A nanobody against an HPF/RaiA family ribosome-associated protein from Myxococcia

Target, an HPF/RaiA family protein (the sequence may be one domain of it): MMMPVQMTFRHVPLKDETFTLIQDLSGQLGRTWRDITRCHVVVDREQRRRRRRGRYRVRVLMSVPGRRLVADRERDHVGGEEALRATVLDAFDAAARLLADDHDRRIAARGAGRRRQDEASPVRAVPIIPEQAPCAWP
Starting nanobody, numbered sequentially along the chain: QVQLQESGGGLVQPGGSLRLSCAASGTAISLRTMGWYRQAPGKERELVASISKNGNTGYAESVEGRFTISRDNVKNTLYLQMNSLKPEDTAMYYCRDSKRGSWGQGTQVTVSS

The structures, and every statement here about binding, are a prediction model's reasonable guesses; nothing has been measured.

1. The first variant pairs Gly55Asp with Asn56Ser, both in CDR2. Gly55 only grazes the target's Pro4, while the Asn56 side chain hydrogen-bonds to the backbone of Val5, rests against Val5 and hydrogen-bonds to Gln23. The Gly55Asp/Asn56Ser mutant should, by prediction, bind the target more avidly than the running best, so both mutations are carried forward. Ser56 keeps the Val5 contacts, and the binder's Asn54 takes over the hydrogen bond to Gln23. Asp55 still only grazes Pro4. The shorter Ser may simply fit well beside Val5, but the two mutations are not separated.

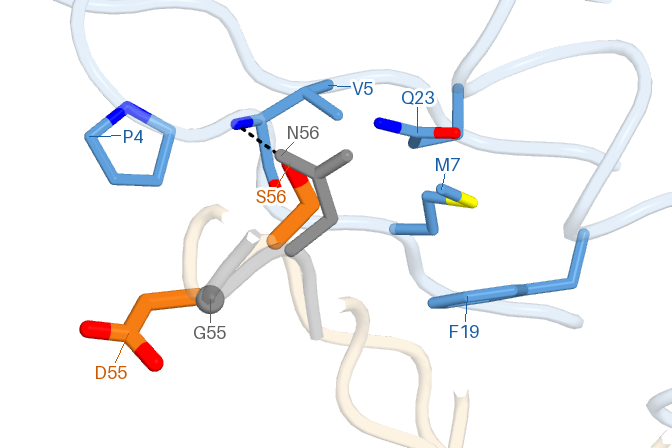
Close-up of Gly55Asp and Asn56Ser beside the target's Pro4, Val5, Met7, Phe19 and Gln23, with old side chains gray, new ones orange and target residues blue. These views use one predicted model apiece and draw its polar contacts as dashes; the text follows the consensus of the predictions, so the two can differ.

2. The next variant combines Ser56Asn with Thr57Asp in CDR2. Ser56 holds Val5 through its side chain, and Thr57 pairs backbone to backbone with the target's Val5 and Met7. Versus the running best, Ser56Asn/Thr57Asp is predicted to bind worse, and neither mutation is kept. Asn56 still holds Val5 and Asp57 keeps its backbone pairing, but Asn54 no longer reaches Gln23. A charged Asp may suit the nonpolar side chains of Val5 and Met7 less well than neutral Thr does, though Ser56Asn could share the blame.

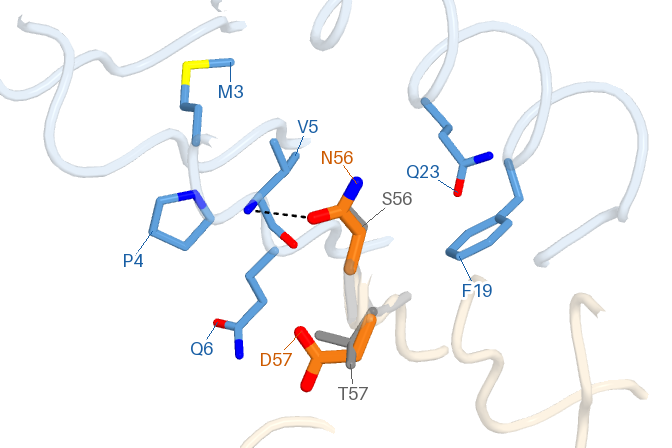
Close-up of Ser56Asn and Thr57Asp, with the target's Met3, Pro4, Val5, Gln6, Phe19 and Gln23 drawn.

3. Here Thr33Trp together with Ser56Trp is examined. Thr33, in CDR1, lies against the target's Phe19; Ser56, in CDR2, holds Val5. Binding to the target is predicted to be greatly diminished by the pair, and the running best stands. The model cannot place this variant on the target with confidence, so there are no new contacts to interpret. Two large aromatic rings in place of small polar side chains probably demand more room than the site offers, but the result does not say which one matters more.

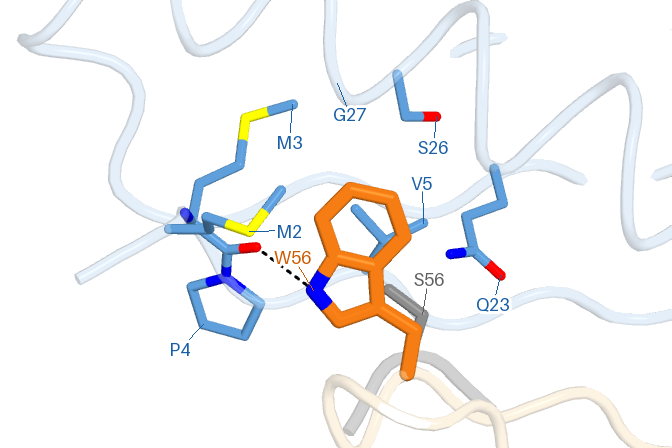
Close-up of Ser56Trp, with the target's Met2, Met3, Pro4, Val5, Gln23, Ser26 and Gly27 drawn.

4. Thr33Phe is a single mutation in CDR1, at the residue that touches the target's Phe19. Carrying Thr33Phe, the binder is probably a weaker binder than the running best, so Thr33 stays. Phe33 still lies against Phe19, and the binder's Ser56 now reaches Phe19 as well. The contacts therefore do not explain the predicted loss; the extra bulk of Phe, in a spot that a small Thr fills, is one possible reason.

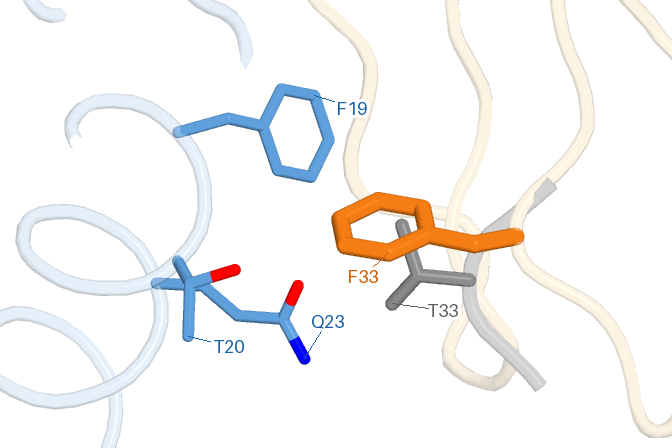
Close-up of Thr33Phe, with the target's Phe19, Thr20 and Gln23 drawn.

5. This variant joins Ser52Thr and Tyr59Lys, both in CDR2. Ser52 rests against the target's Phe19 and Gln23, and Tyr59 pairs through its backbone with Met7 and Phe9. With Ser52Thr/Tyr59Lys, the modelled binder holds the target far less firmly, and both mutations are dropped. Thr52 makes the same contacts as Ser52, and Lys59 keeps the backbone pairing, while Asn54 loses its hydrogen bond to Gln23. Replacing an aromatic side chain with a charged one near nonpolar Met7 may be costly, but Ser52Thr is not ruled out as a cause.

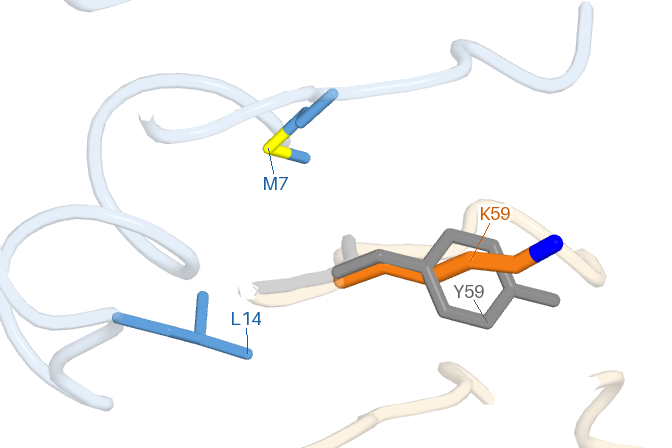
Close-up of Tyr59Lys, with the target's Met7 and Leu14 drawn.

6. Asn54Ala removes a polar CDR2 side chain that hydrogen-bonds to the target's Gln23. The Asn54Ala mutant should, by prediction, bind the target about as the running best does, and it is not adopted on its own. Ala54 settles against Met2, and the binder's Ser56 picks up the hydrogen bond to Gln23. That exchange offers a likely reason for the even result: one polar contact is replaced by another, and the small nonpolar Ala suits Met2.

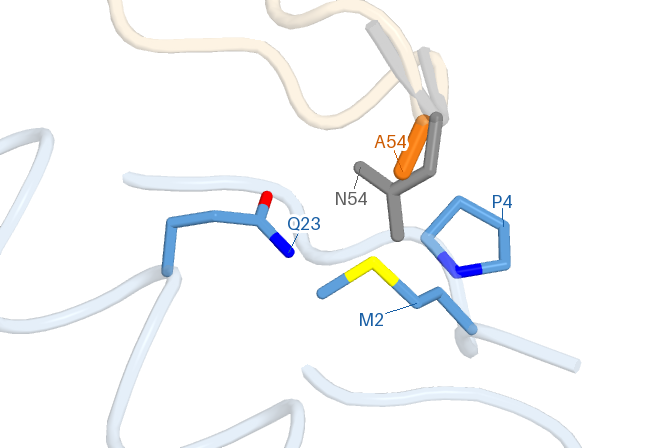
Close-up of Asn54Ala, with the target's Met2, Pro4 and Gln23 drawn.

7. Lys53Tyr is now added to Asn54Ala. Lys53, in CDR2, has no lasting contact with the target, and Asn54 bonds to Gln23. Versus the running best, Lys53Tyr/Asn54Ala is predicted to bind better, and both mutations are carried forward. Tyr53 lies against Met2 and Gln23, Ala54 touches Met2, and Ser56 bonds to Gln23. The backbone pairing of the binder's Tyr59 and Glu61 with Phe9 disappears. Since Asn54Ala alone makes little predicted difference, the gain points to Tyr53, whose aromatic ring gives an idle position something to hold.

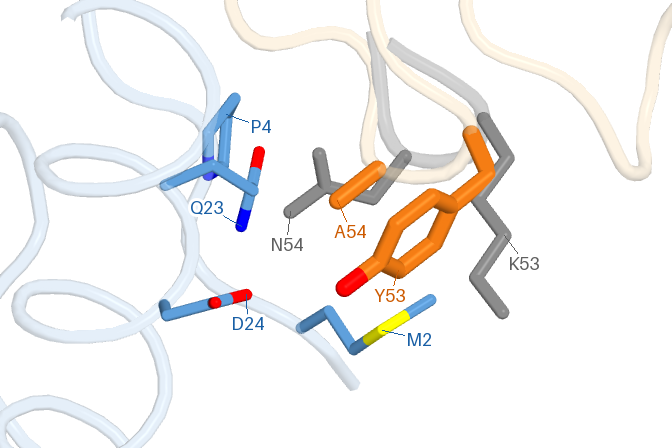
Close-up of Lys53Tyr and Asn54Ala, with the target's Met2, Pro4, Gln23 and Asp24 drawn.

8. Here Ser52Asn is examined, alone. Ser52, in CDR2, rests against the target's Phe19 and Gln23 and hydrogen-bonds to Gln23. Binding to the target is predicted to be diminished by it, so Ser52 stays. Asn52 keeps Phe19 and the hydrogen bond, but Tyr53 no longer rests against Gln23, even as Tyr59 and Glu61 regain their backbone pairing with Phe9. The larger Asn may crowd Tyr53 away from Gln23.

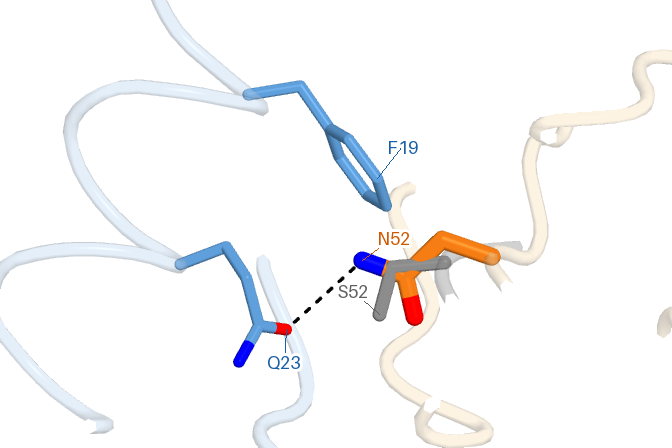
Close-up of Ser52Asn, with the target's Phe19 and Gln23 drawn.

9. Ser50Tyr and Tyr59Pro come together in CDR2. Ser50 touches the target's Phe19; Tyr59 now only skims Met7, Phe9 and Leu14. Carrying Ser50Tyr/Tyr59Pro, the binder is probably a much weaker binder than the running best, and neither mutation is kept. Tyr50 touches Met7, Phe9 and Phe19 and hydrogen-bonds to the backbone of Met7, whereas Pro59 has no lasting contact. The binder also sits differently on the target, perhaps because Tyr50 is too large for the original placement. More contacts at one residue do not rescue the whole, and the pair cannot be split.

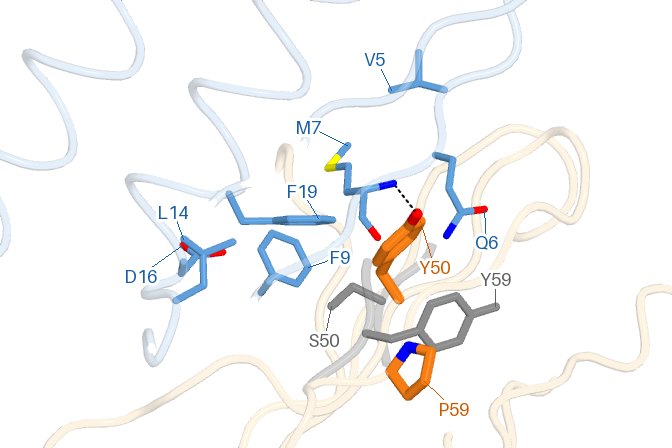
Close-up of Ser50Tyr and Tyr59Pro, with the target's Val5, Gln6, Met7, Phe9, Leu14, Asp16 and Phe19 drawn.

10. This variant carries Tyr53Ile and Thr57Asp in CDR2. Tyr53 lies against the target's Met2 and Gln23, and Thr57 pairs through its backbone with Val5 and Met7. With Tyr53Ile/Thr57Asp, the modelled binder holds the target far less firmly, and the running best is unchanged. Ile53 has no lasting contact. Asp57 keeps the backbone pairing, and Tyr59 and Glu61 regain theirs with Phe9. Losing the aromatic contact at position 53 is a plausible part of the cost, with the new charge at 57 possibly another.

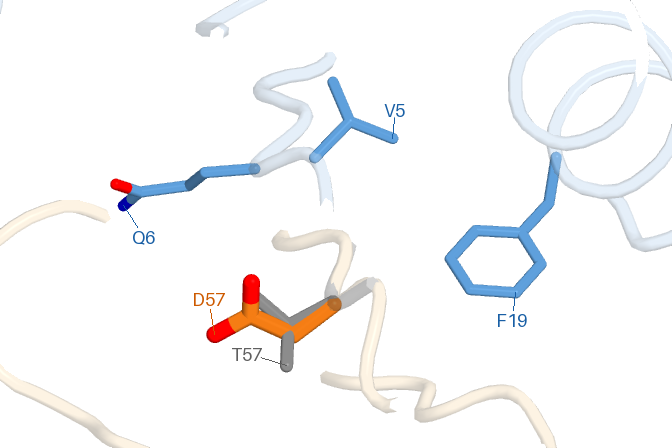
Close-up of Thr57Asp, with the target's Val5, Gln6 and Phe19 drawn.

11. Ser98Thr lies in CDR3, where Ser98 merely skims the target's Asp16. The Ser98Thr mutant should, by prediction, bind the target about as the running best does, and Ser98 is retained. Thr98 hydrogen-bonds to Asp16 and rests against it, the neighbouring Lys99 forms a salt bridge with Asp16, and Tyr59 and Glu61 pair with Phe9 again. Why these additions bring no predicted gain is not clear from the contacts.

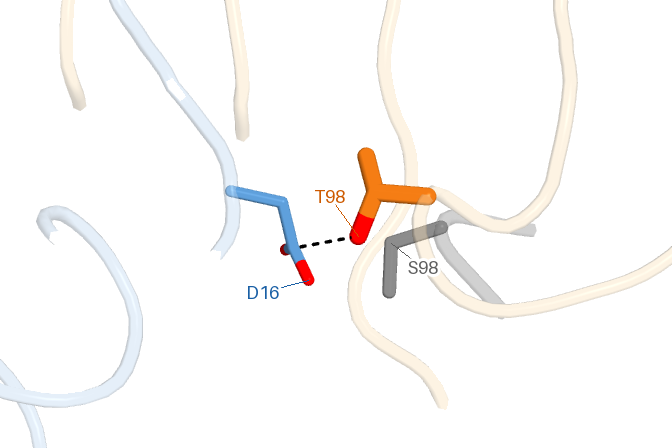
Close-up of Ser98Thr, with the target's Asp16 drawn.

12. Ser56Trp returns, this time beside Thr57Leu. Ser56 holds the target's Val5 and hydrogen-bonds to Gln23; Thr57 pairs with the backbones of Val5 and Met7. Versus the running best, Ser56Trp/Thr57Leu is predicted to bind far worse, and both mutations are set aside. The model gives no trustworthy placement. Swapping two modest polar side chains for larger nonpolar ones is a likely source of trouble, but the shares of Trp56 and Leu57 are unknown.

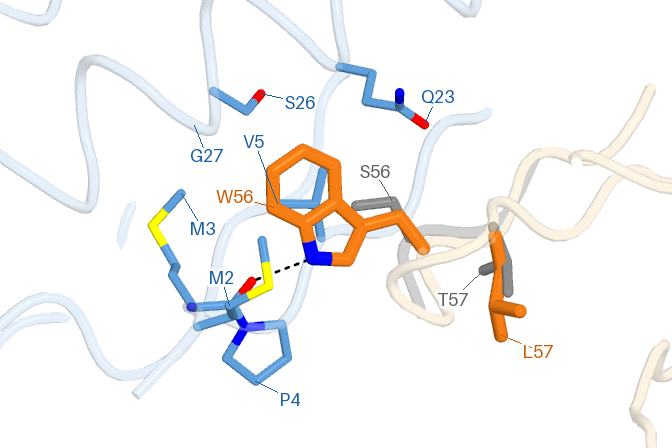
Close-up of Ser56Trp and Thr57Leu, with the target's Met2, Met3, Pro4, Val5, Gln23, Ser26 and Gly27 drawn.

13. Here Gly58Ile is examined. Gly58, in CDR2, comes only lightly near the target's Met7, Leu14 and Phe19. Binding to the target is predicted to be greatly diminished by it, and Gly58 stays. No reliable placement emerges, so no new contacts can be read. As this is a single mutation, the loss belongs to position 58, probably because a bulky side chain appears where Gly has none.

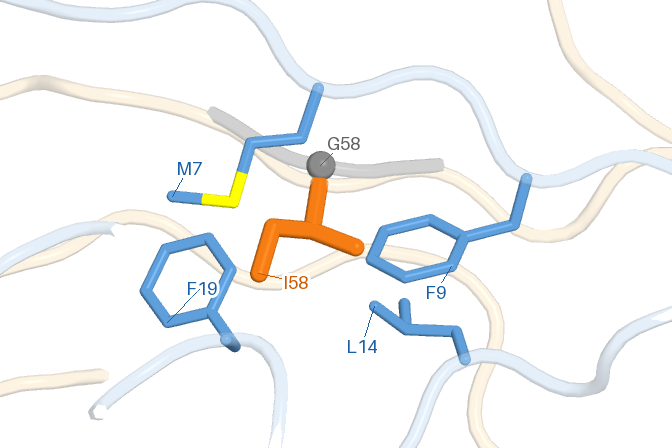
Close-up of Gly58Ile, laid onto the earlier design's pose, with the target's Met7, Phe9, Leu14 and Phe19 drawn.

14. Ala54Asn and Ser56Asp are paired in CDR2. Ala54 touches the target's Met2; Ser56 holds Val5 and hydrogen-bonds to Gln23. Carrying Ala54Asn/Ser56Asp, the binder is probably a weaker binder than the running best, and neither mutation is kept. Asn54 takes the hydrogen bond to Gln23 and Asp56 still holds Val5, but Ser52 and Tyr53 no longer rest against Gln23. Giving up the small nonpolar contact with Met2 may contribute, as may the new charge.

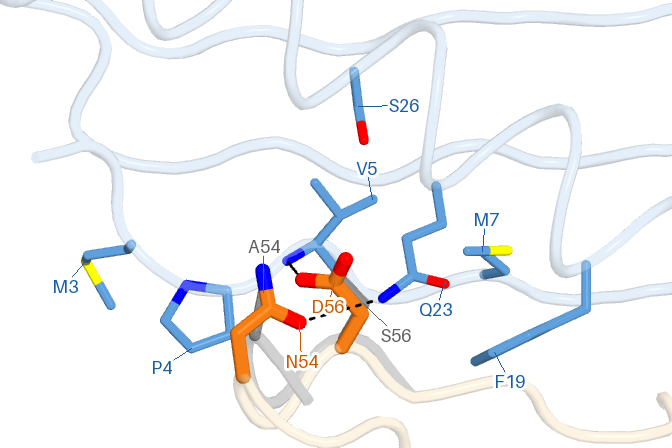
Close-up of Ala54Asn and Ser56Asp, with the target's Met3, Pro4, Val5, Met7, Phe19, Gln23 and Ser26 drawn.

15. Ile51Leu is a subtle swap in CDR2, where Ile51 just brushes the target's Phe19. With Ile51Leu, the modelled binder holds the target more firmly, and Leu51 is carried forward. Leu51 brushes Phe19 just as lightly, so the contacts do not explain the gain; a slightly better fit of a similarly sized nonpolar side chain is only a guess.

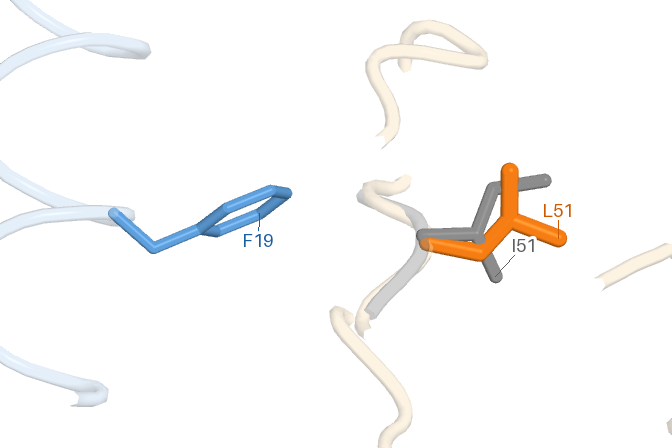
Close-up of Ile51Leu, with the target's Phe19 drawn.

16. Ser50Val and Leu51Asp sit side by side in CDR2, where Ser50 touches the target's Phe19 and Leu51 brushes it. The Ser50Val/Leu51Asp mutant should, by prediction, bind the target far less avidly than the running best, and both mutations are rejected. Val50 reaches Leu14 and Phe19, but Asp51 has no lasting contact. Tyr37 loses its hydrogen bond to Asp16, and Leu47 its contact there. A charge in place of a nonpolar side chain near Phe19 is a likely problem, though Ser50Val may add to it.

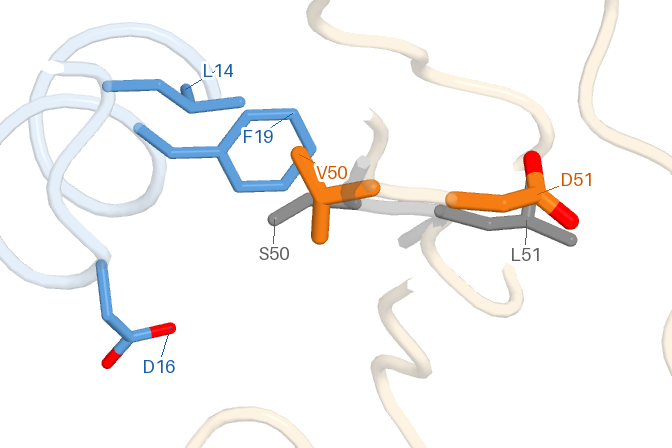
Close-up of Ser50Val and Leu51Asp, with the target's Leu14, Asp16 and Phe19 drawn.

The overall best is therefore the variant from paragraph 15, carrying Ile51Leu, Lys53Tyr, Asn54Ala, Gly55Asp and Asn56Ser; it is predicted to bind far better than the start.

Final nanobody: QVQLQESGGGLVQPGGSLRLSCAASGTAISLRTMGWYRQAPGKERELVASLSYADSTGYAESVEGRFTISRDNVKNTLYLQMNSLKPEDTAMYYCRDSKRGSWGQGTQVTVSS

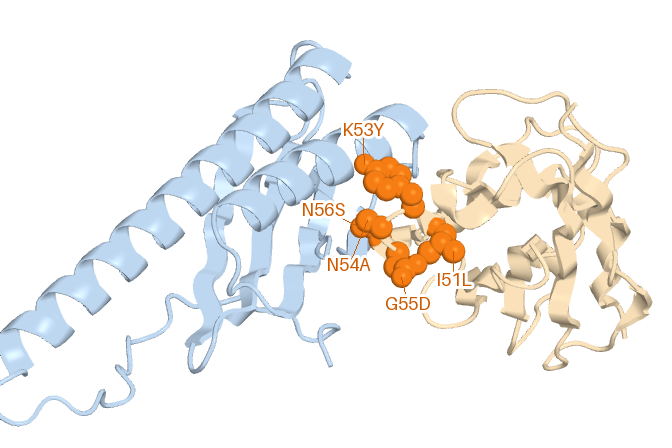
The whole final complex, with the target pale blue, the binder pale orange and the side chains that differ from the start shown as orange spheres.

What this target wants from a binder

The predictions favor a CDR2 that lies closely along the target's Met2 to Met7 stretch and the helix residues Phe19 and Gln23. Small side chains suit the Phe19 side: Thr33, Ser50 and Ser52 all remain, and Phe33 and Asn52 each look worse on their own. Position 51 wants a nonpolar side chain, with Leu favored over Ile; Asp there fares badly, though only alongside Ser50Val.

At 53, an aromatic Tyr that reaches Met2 and Gln23 is favored over Lys, and Ile does poorly in company with Thr57Asp. Position 54 tolerates either Asn or Ala, with Ala suiting the design that carries Tyr53. Position 56 wants a small polar side chain that can hold the backbone of Val5. Ser is the favored choice, while Asn, Asp and Trp appear only in weaker pairs after it is adopted. Asp55 arrives with Ser56, so its own value is unknown.

Keep Thr57 for now: Asp and Leu both sit in losing pairs, although neither is tested alone. Keep Gly58, where Ile alone is predicted to be very damaging. Tyr59 is best left in place, with the caution that Lys and Pro are tried only in pairs. In CDR3, Ser98 and Thr98 look interchangeable.

Outside the loops, Tyr37 bonds to Asp16, Leu47 rests on Leu14, Lys15 and Asp16, and Glu61 and Glu64 engage the Arg10 region, with a salt bridge from Glu64 to Arg10. None of these four is varied, so keeping them is the cautious choice. Above all, avoid large side chains where small ones already fit, and do not judge a variant by its count of contacts alone.